Target, a bacterial PIN domain-containing protein: MRLVLDANEYIFGLGFFKKQSCESLLKFLIDNFPLHSVYICRTIMEEVRANLPLKEFHSFFKFIKIIATIDEDFLIPFELGAKYEIKGLKEADALIAAYTEWVGADVLVTENRHFLNRYRGLPFKVLTAEECLKLI

Starting minibinder, 81 residues: RPRRPRLLRLELEGTSPATVRWARRRLERAAERLGVPVDELALENPDLMEVLPRLVAEYEDGSVVTLEKSDGRVRITRRDP

In silico complex, binder last:
């Protein structure tokens, strides 16, 4: 599967306050590499950087270098980002949705599912880490 | 390496007001993060000019760069301080 993980998946998977589902998802993705493709843009990386202590950020960076494709977010089509913002997503969520669509991901993994699930006809599924683990 | 002049003003013309607002935020943030002039970012991806046919960047040193797309070509006009 092609996956985009929200910054909170990494923060709760690797950070001081862990969620078991997020930790288990990250472990599954590395243990089963290259079965699933992970995509991350610079804006997600910056949010993780801002919310992880230095040691945990180094672990995150090593993890991403192994399993993920890193993209420059200014190359995401501007009309795609604007589309999601017009639909009512705040800027950060509109960017993540636009990125997820642009890379042709099957799933966006996020714990803020209710916000993103307000929109019908998304070209990708929105799942929590727990729900994603049941699917993969 | 000497830092590039800071962006003082960015004027955009684009396909819609929503797209222009989105593009402004993205370009300004990317230019700041990368330490690259915004007009150079636009030239790295010529398809940006399909959506933004005109871009005017005024920099802190007083220089002004204008990018204009017409007939599939990008024209660059630079006015030095």
């Amino acid at each position: 599967m092609r996956l985009v993980l929200d910054a909170n998946e990494y923060i709760f998977g690797l950070g001081f306050f862990k969620k078991q589902s997020c930790e288990s998802l990250l472990k599954f993705l590395i243990d089963n590499f290259p079965l699933h493709s992970v995509y991350i843009c610079r804006t997600i990386m910056e949010e993780v950087r801002a919310n992880l202590p230095l040691k945990e950020f180094h672990s995150f960076f090593k993890f991403i270098k192994i399993i993920a494709t890193i993209d420059e977010d200014f190359l995401i089509p501007f009309e795609l980002g604007a589309k999601y913002e017009i639909k009512g997503l705040k800027e950060a969520d509109a960017l993540i949705a636009a990125y997820t669509e642009w890379v042709g991901a099957d799933v966006l993994v996020t714990e803020n599912r209710h916000f993103l699930n307000r929109y019908r006809g998304l070209p990708f599924k929105v799942l929590t880490a727990e729900e994603c683990l049941k699917l993969i | 390496r000497p830092r590039r002049p800071r962006l003082l003003r960015l004027e955009l013309e684009g396909t819609s007001p929503a797209t222009v607002r989105w593009a402004r935020r993205r370009l300004e943030r990317a230019a700041e993060r990368l330490g690259v002039p915004v007009d150079e970012l636009a030239l790295e991806n010529p398809d940006l000019m399909e959506v933004l046919p005109r871009l005017v960047a005024e920099y802190e040193d007083g220089s002004v760069v204008t990018l204009e797309k017409s007939d599939g070509r990008v024209r660059i006009t630079r006015r030095d301080p």

The site is a mostly helical patch where the target's hydrophobic Phe74, Leu75, Phe78, Ile86 and Leu95 lie among acidic residues, including Glu46, Glu72, Asp73, Glu79, Glu85 and Glu91. The binder lays its first helix across this patch, with further contacts from helices 2 and 3 and nearby loops. Every structure here, and every rise or fall in rank, comes from computation rather than measurement.

The first candidate pairs W22R with N45F and ranks far lower than the starting design, our initial incumbent. Binder Trp22, on helix 1, spreads across target Phe78, Gly81, Ala82, Ala94, Leu95 and nearby glutamates, while loop residue Asn45 touches target Leu75. The mutant has no reliable predicted placement. Arginine seems a poor substitute for a broad aromatic ring, but either mutation could be responsible.

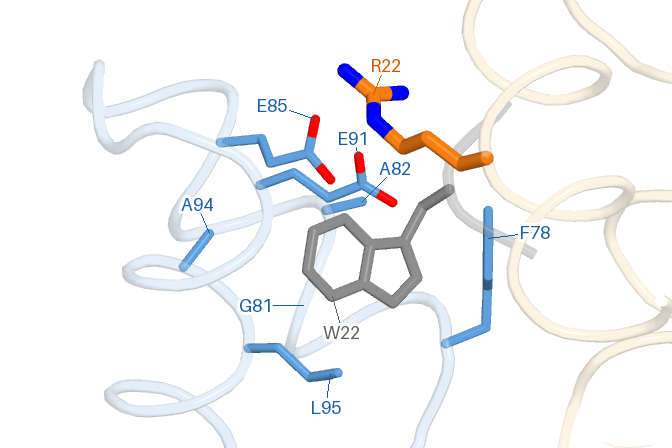
W22R with target Phe78, Gly81, Ala82 and Leu95, showing the old side chain in gray, the new in orange and target residues in blue. Throughout, dashed lines are the polar contacts of just the one model drawn; the description keeps to bonds found in a majority of the models.

T19V, E44R and V74I together rank lower. On helix 1, Thr19 touches target Phe78 and Glu79, whereas valine keeps only Glu79. Binder positions 44 (helix 2) and 74 (strand 4) make no consistent target contact before or after. Binder Arg33 gains a salt bridge to target Glu46, evidently not enough to compensate.

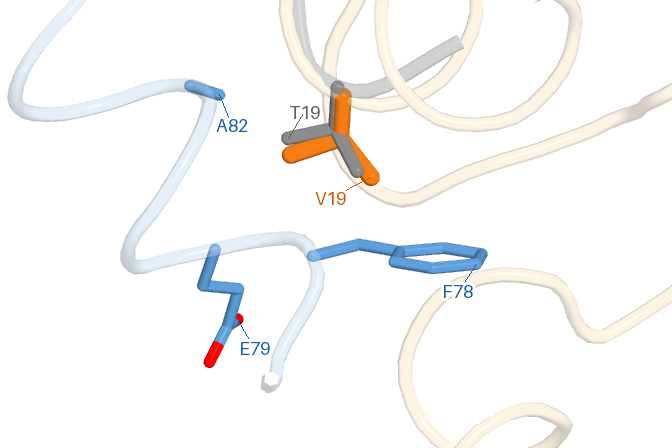
T19V beside target Phe78, Glu79 and Ala82.

Combining E44Q with L52I gives a far lower rank. Binder Glu44 has no steady partner to lose, but loop residue Leu52 rests against target Phe78. Isoleucine branches closer to the backbone and may fit badly there, though the modelled complex is too uncertain to check.

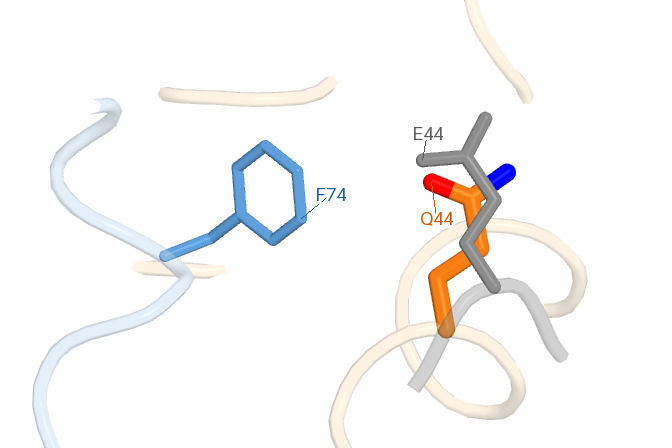
E44Q near target Phe74.

The candidate with T19H and W22Y ranks far lower and has no convincing binding mode. Both original residues touch target Phe78. Tyrosine is aromatic but covers less surface than tryptophan, and histidine is bulkier than threonine, so lost coverage and crowding are both plausible.

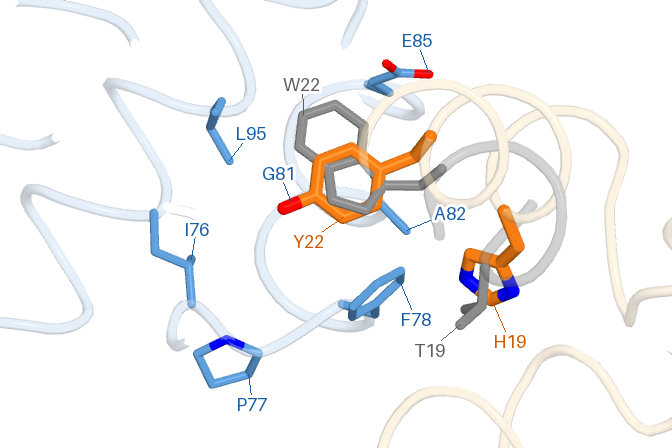
W22Y and T19H with target Phe78, Gly81, Ala82 and Leu95.

With E44L and N45D, the design again ranks far lower. No dependable complex emerges. Replacing the binder's Asn45, next to target Leu75, with aspartate brings a charge toward an already acidic surface, which may hurt, although the leucine's share is unknown.

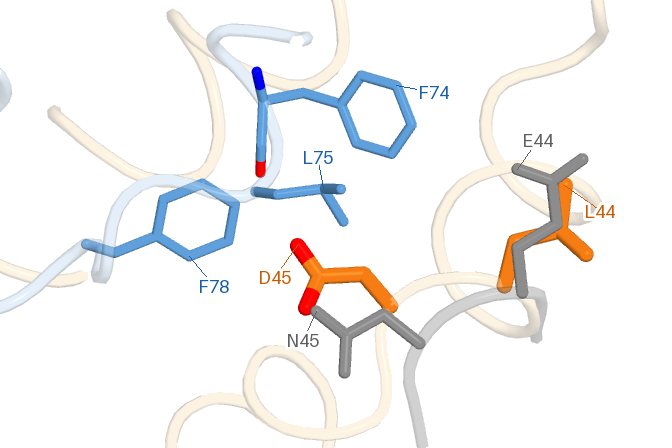
N45D and E44L, overlaid on the earlier design's pose, near target Phe74, Leu75 and Phe78.

A23G alone ranks lower. The methyl group of Ala23, on helix 1, sits against target Phe78, which glycine hardly reaches. Binder Arg26 picks up target Phe74, but Trp22 loses target Ala82. In this background, the reduced packing or glycine's weaker helix preference may outweigh any benefit of extra room.

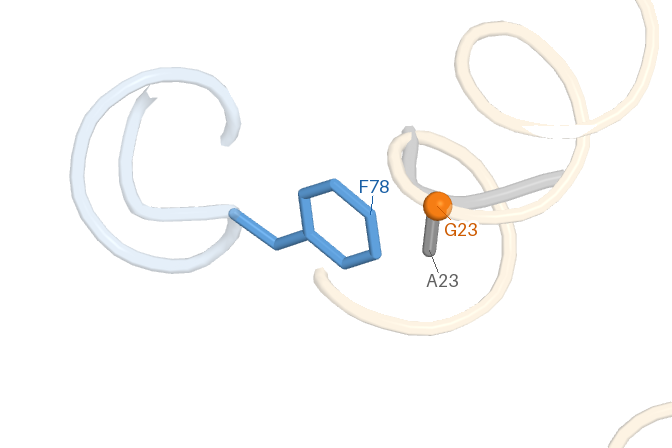
A23G beside target Phe78.

Next is D80R, which ranks far lower. Binder Asp80 lies in the terminal loop without a regular target partner, yet the mutant cannot be placed reliably. The contacts do not explain this result.

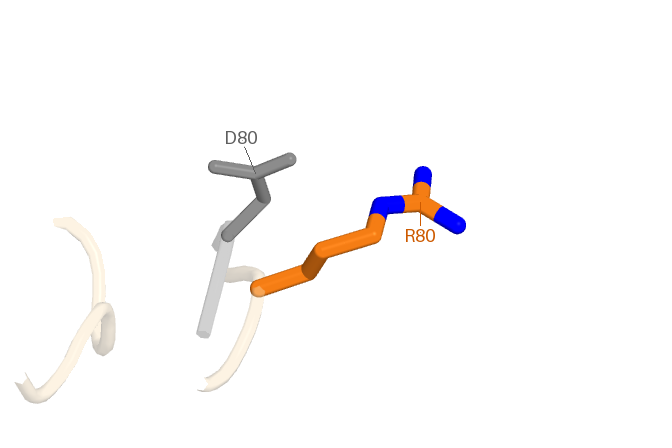
D80R, with no target residue close enough to draw.

L41T also ranks far lower. Leu41, on helix 2, packs against target Phe74. The mutant's position is uncertain, but a shorter, more polar threonine would probably cover that ring poorly.

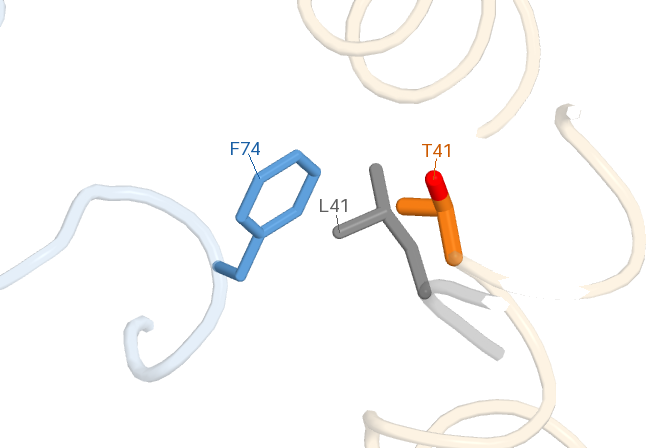
L41T beside target Phe74.

The triple mutation A30K, L34F and V51A ranks lower than the incumbent. On helix 1, Lys30 keeps alanine's contact with target Phe74, while position 34 goes from grazing target Glu72 and Phe74 to grazing Glu46. Shrinking Val51 on helix 3 gives up most of its contact with target Phe78. Elsewhere, binder Leu27 gains target Phe74 and Arg33 pairs with target Glu46, but Arg26 loses target Leu95. Thinner packing around Phe78 is one possible cause.

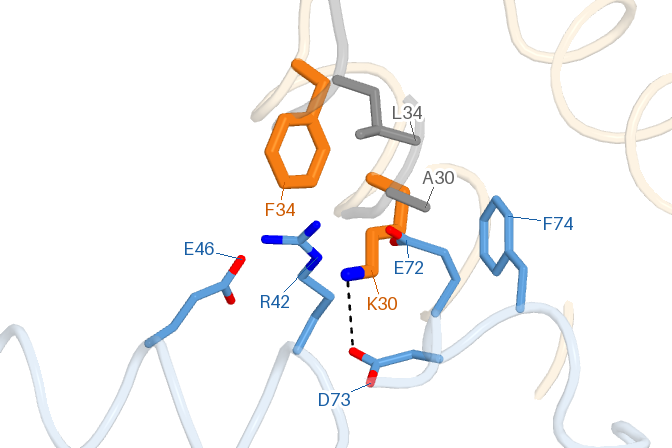
A30K and L34F near target Glu46, Glu72 and Phe74.

A lone L41M ranks far lower. Leucine's contact with target Phe74 gives way to a complex with no trustworthy arrangement. Since hydrophobic methionine and polar threonine both fare badly, this binder position seems to need leucine's shape as well as its hydrophobicity.

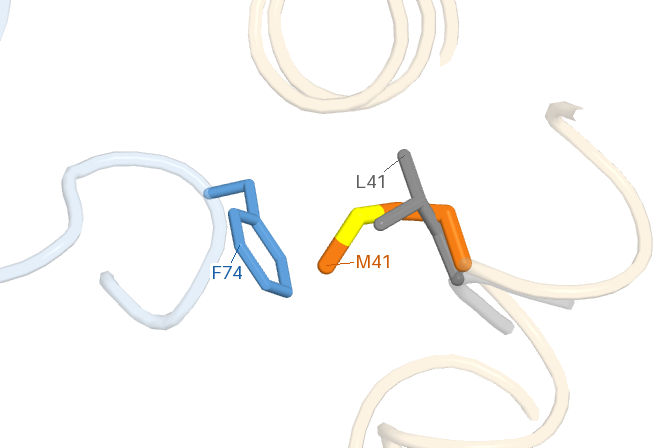
L41M, overlaid on the earlier design's pose, beside target Phe74.

R33K with L48N ranks higher and becomes the incumbent. On helix 1, Arg33 touches target Arg42 and forms salt bridges with Glu72 and Asp73; lysine pairs with target Glu46 instead. On helix 3, Asn48 preserves leucine's packing against target Phe78 and adds a hydrogen bond to that residue's backbone. Binder Asn45 also gains a hydrogen bond to the backbone of target Leu75, and Glu44 now touches target Phe74. An amide suits exposed backbone because it can both donate and accept hydrogen bonds, though neither mutation is isolated here.

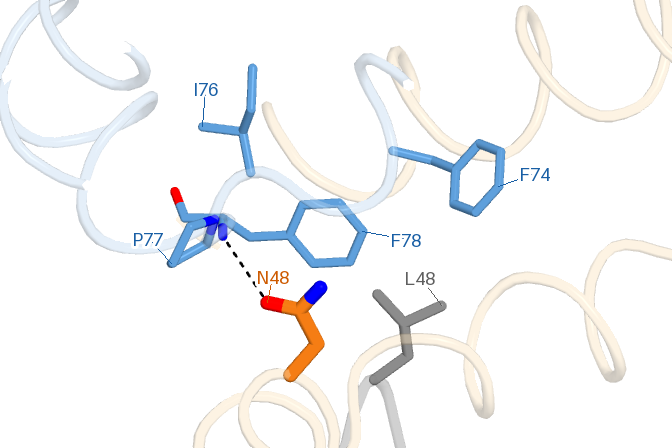
L48N with target Phe74, Ile76, Pro77 and Phe78.

Adding A23Y and L52W to this incumbent drops it far lower in rank. Binder Ala23 and Leu52 both already touch target Phe78, so larger rings would probably crowd it. No well-defined complex is available to confirm that.

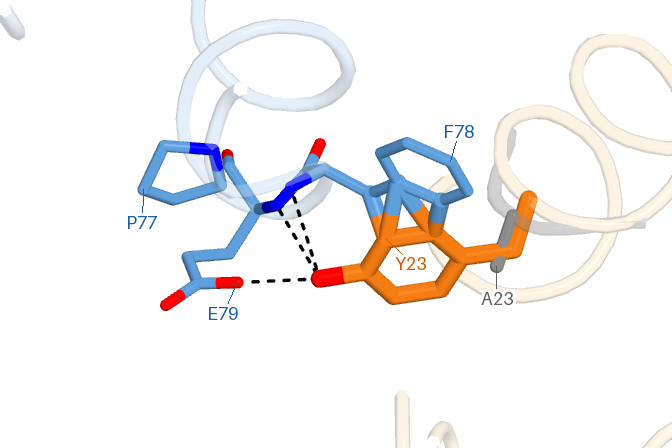
A23Y near target Pro77, Phe78 and Glu79.

A candidate carrying A18R, A23G and N48L ranks far lower, with no clear placement on the target. Ala18, on helix 1, touches target Ile86, where arginine would put a long, charged chain against a hydrophobic one. Glycine trims contact with target Phe78, and leucine cannot make Asn48's side-chain hydrogen bond. Any of these could contribute.

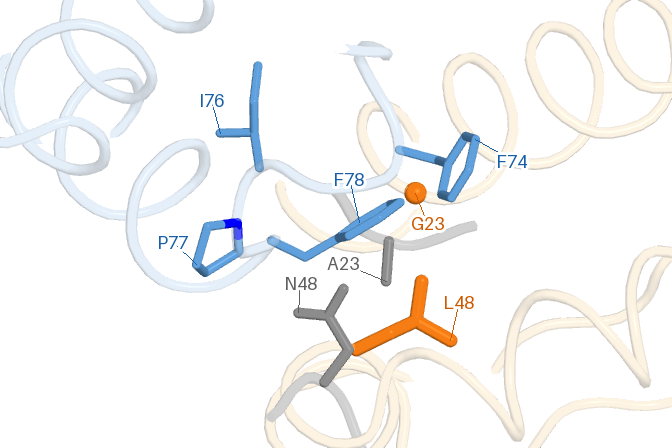
N48L and A23G with target Phe74, Ile76, Pro77 and Phe78.

A23G by itself, now on top of R33K and L48N, ranks higher and is carried forward. Glycine again gives up most of alanine's contact with target Phe78, and binder Arg26 loses its salt bridge to target Asp73. In exchange, binder Asn48 hydrogen-bonds to the backbone of target Ile76, Thr15 hydrogen-bonds to target Glu79, and Leu34 packs against target Glu72. The same mutation ranks lower in the starting design, so the extra room may pay off only when the new polar contacts can use it. A mutation can be worth retesting once its surroundings change.

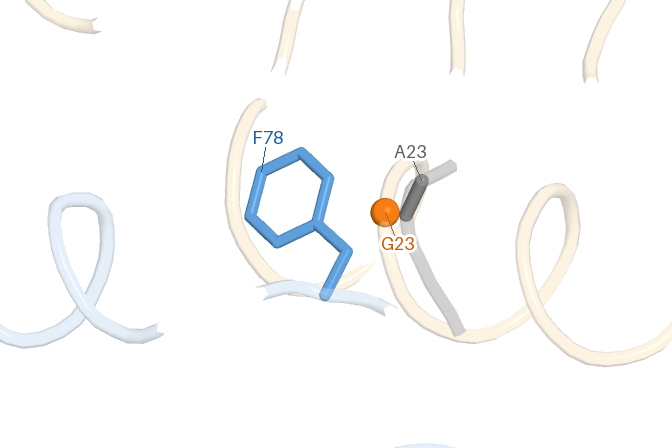
A23G next to target Phe78.

T19V, R26I and E44R together rank higher, and all three join the incumbent. On helix 1, Arg26 touches target Phe78 and Leu95 and pairs with Glu91; isoleucine instead packs against both Phe74 and Phe78. Binder position 19 shifts from target Phe78 to Glu79, and Arg44 keeps glutamate's contact with target Phe74. Binder Thr15 and Val51 both lose target Glu79. Because T19V and E44R appear in an earlier, lower-ranking candidate, it is tempting to credit isoleucine's hydrophobic fit against the rings, but that candidate also has V74I and a different background.

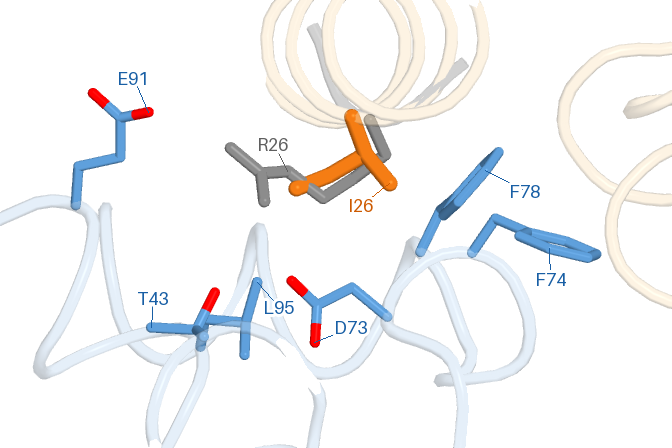
R26I with target Phe74, Phe78, Glu91 and Leu95.

G23Q plus K33F ranks far lower and yields no credible complex. Glutamine adds bulk where binder Gly23 only skims target Phe78, and phenylalanine cannot preserve Lys33's salt bridge to target Glu46. Crowding and lost charge pairing are both reasonable suspects.

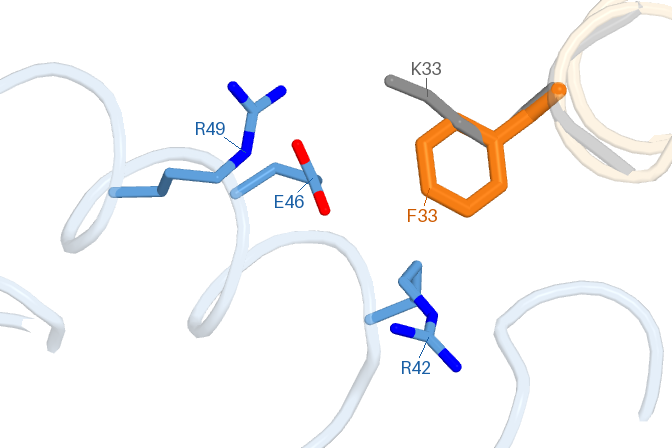
K33F near target Arg42, Glu46 and Arg49.

The best design overall carries T19V, A23G, R26I, R33K, E44R and L48N. It ranks far higher than the start, and its interface is predicted with confidence.

Final sequence: RPRRPRLLRLELEGTSPAVVRWGRRILERAAEKLGVPVDELALRNPDNMEVLPRLVAEYEDGSVVTLEKSDGRVRITRRDP

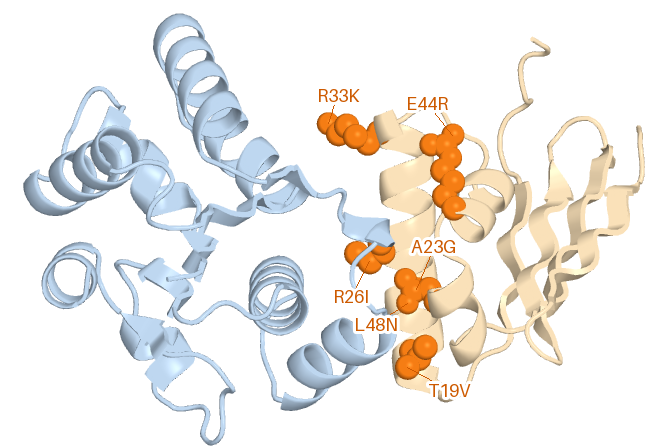
The final complex, with the target in pale blue, the binder in pale orange and side chains that differ from the start as orange spheres.

For this target, the predictions favor close hydrophobic packing around Phe74 and Phe78. Binder Ile26 touches both rings, Ala30, Leu34 and Leu41 cover the first, and Leu27 and Leu52 meet the second. Binder Trp22 supplies a broad aromatic face reaching from target Phe78 to Ala94 and Leu95, while small Ala18 sits against target Ile86.

They also favor polar side chains with specific partners. Binder Asn45 and Asn48 hydrogen-bond to the target backbone between Phe74 and Phe78. Positive charges meet the acidic rim, with binder Arg25 pairing with target Glu85 and Glu91, Arg29 with target Glu91, and Lys33 with target Glu46.

Position 23 of the binder looks best kept small, with glycine favored only once Lys33 and Asn48 are present. The clearest things to avoid are threonine or methionine in place of Leu41 and, for reasons unknown, D80R. Replacing Trp22, Asn45 or Leu52, or enlarging position 23, also looks risky, although that evidence comes entirely from combined mutations.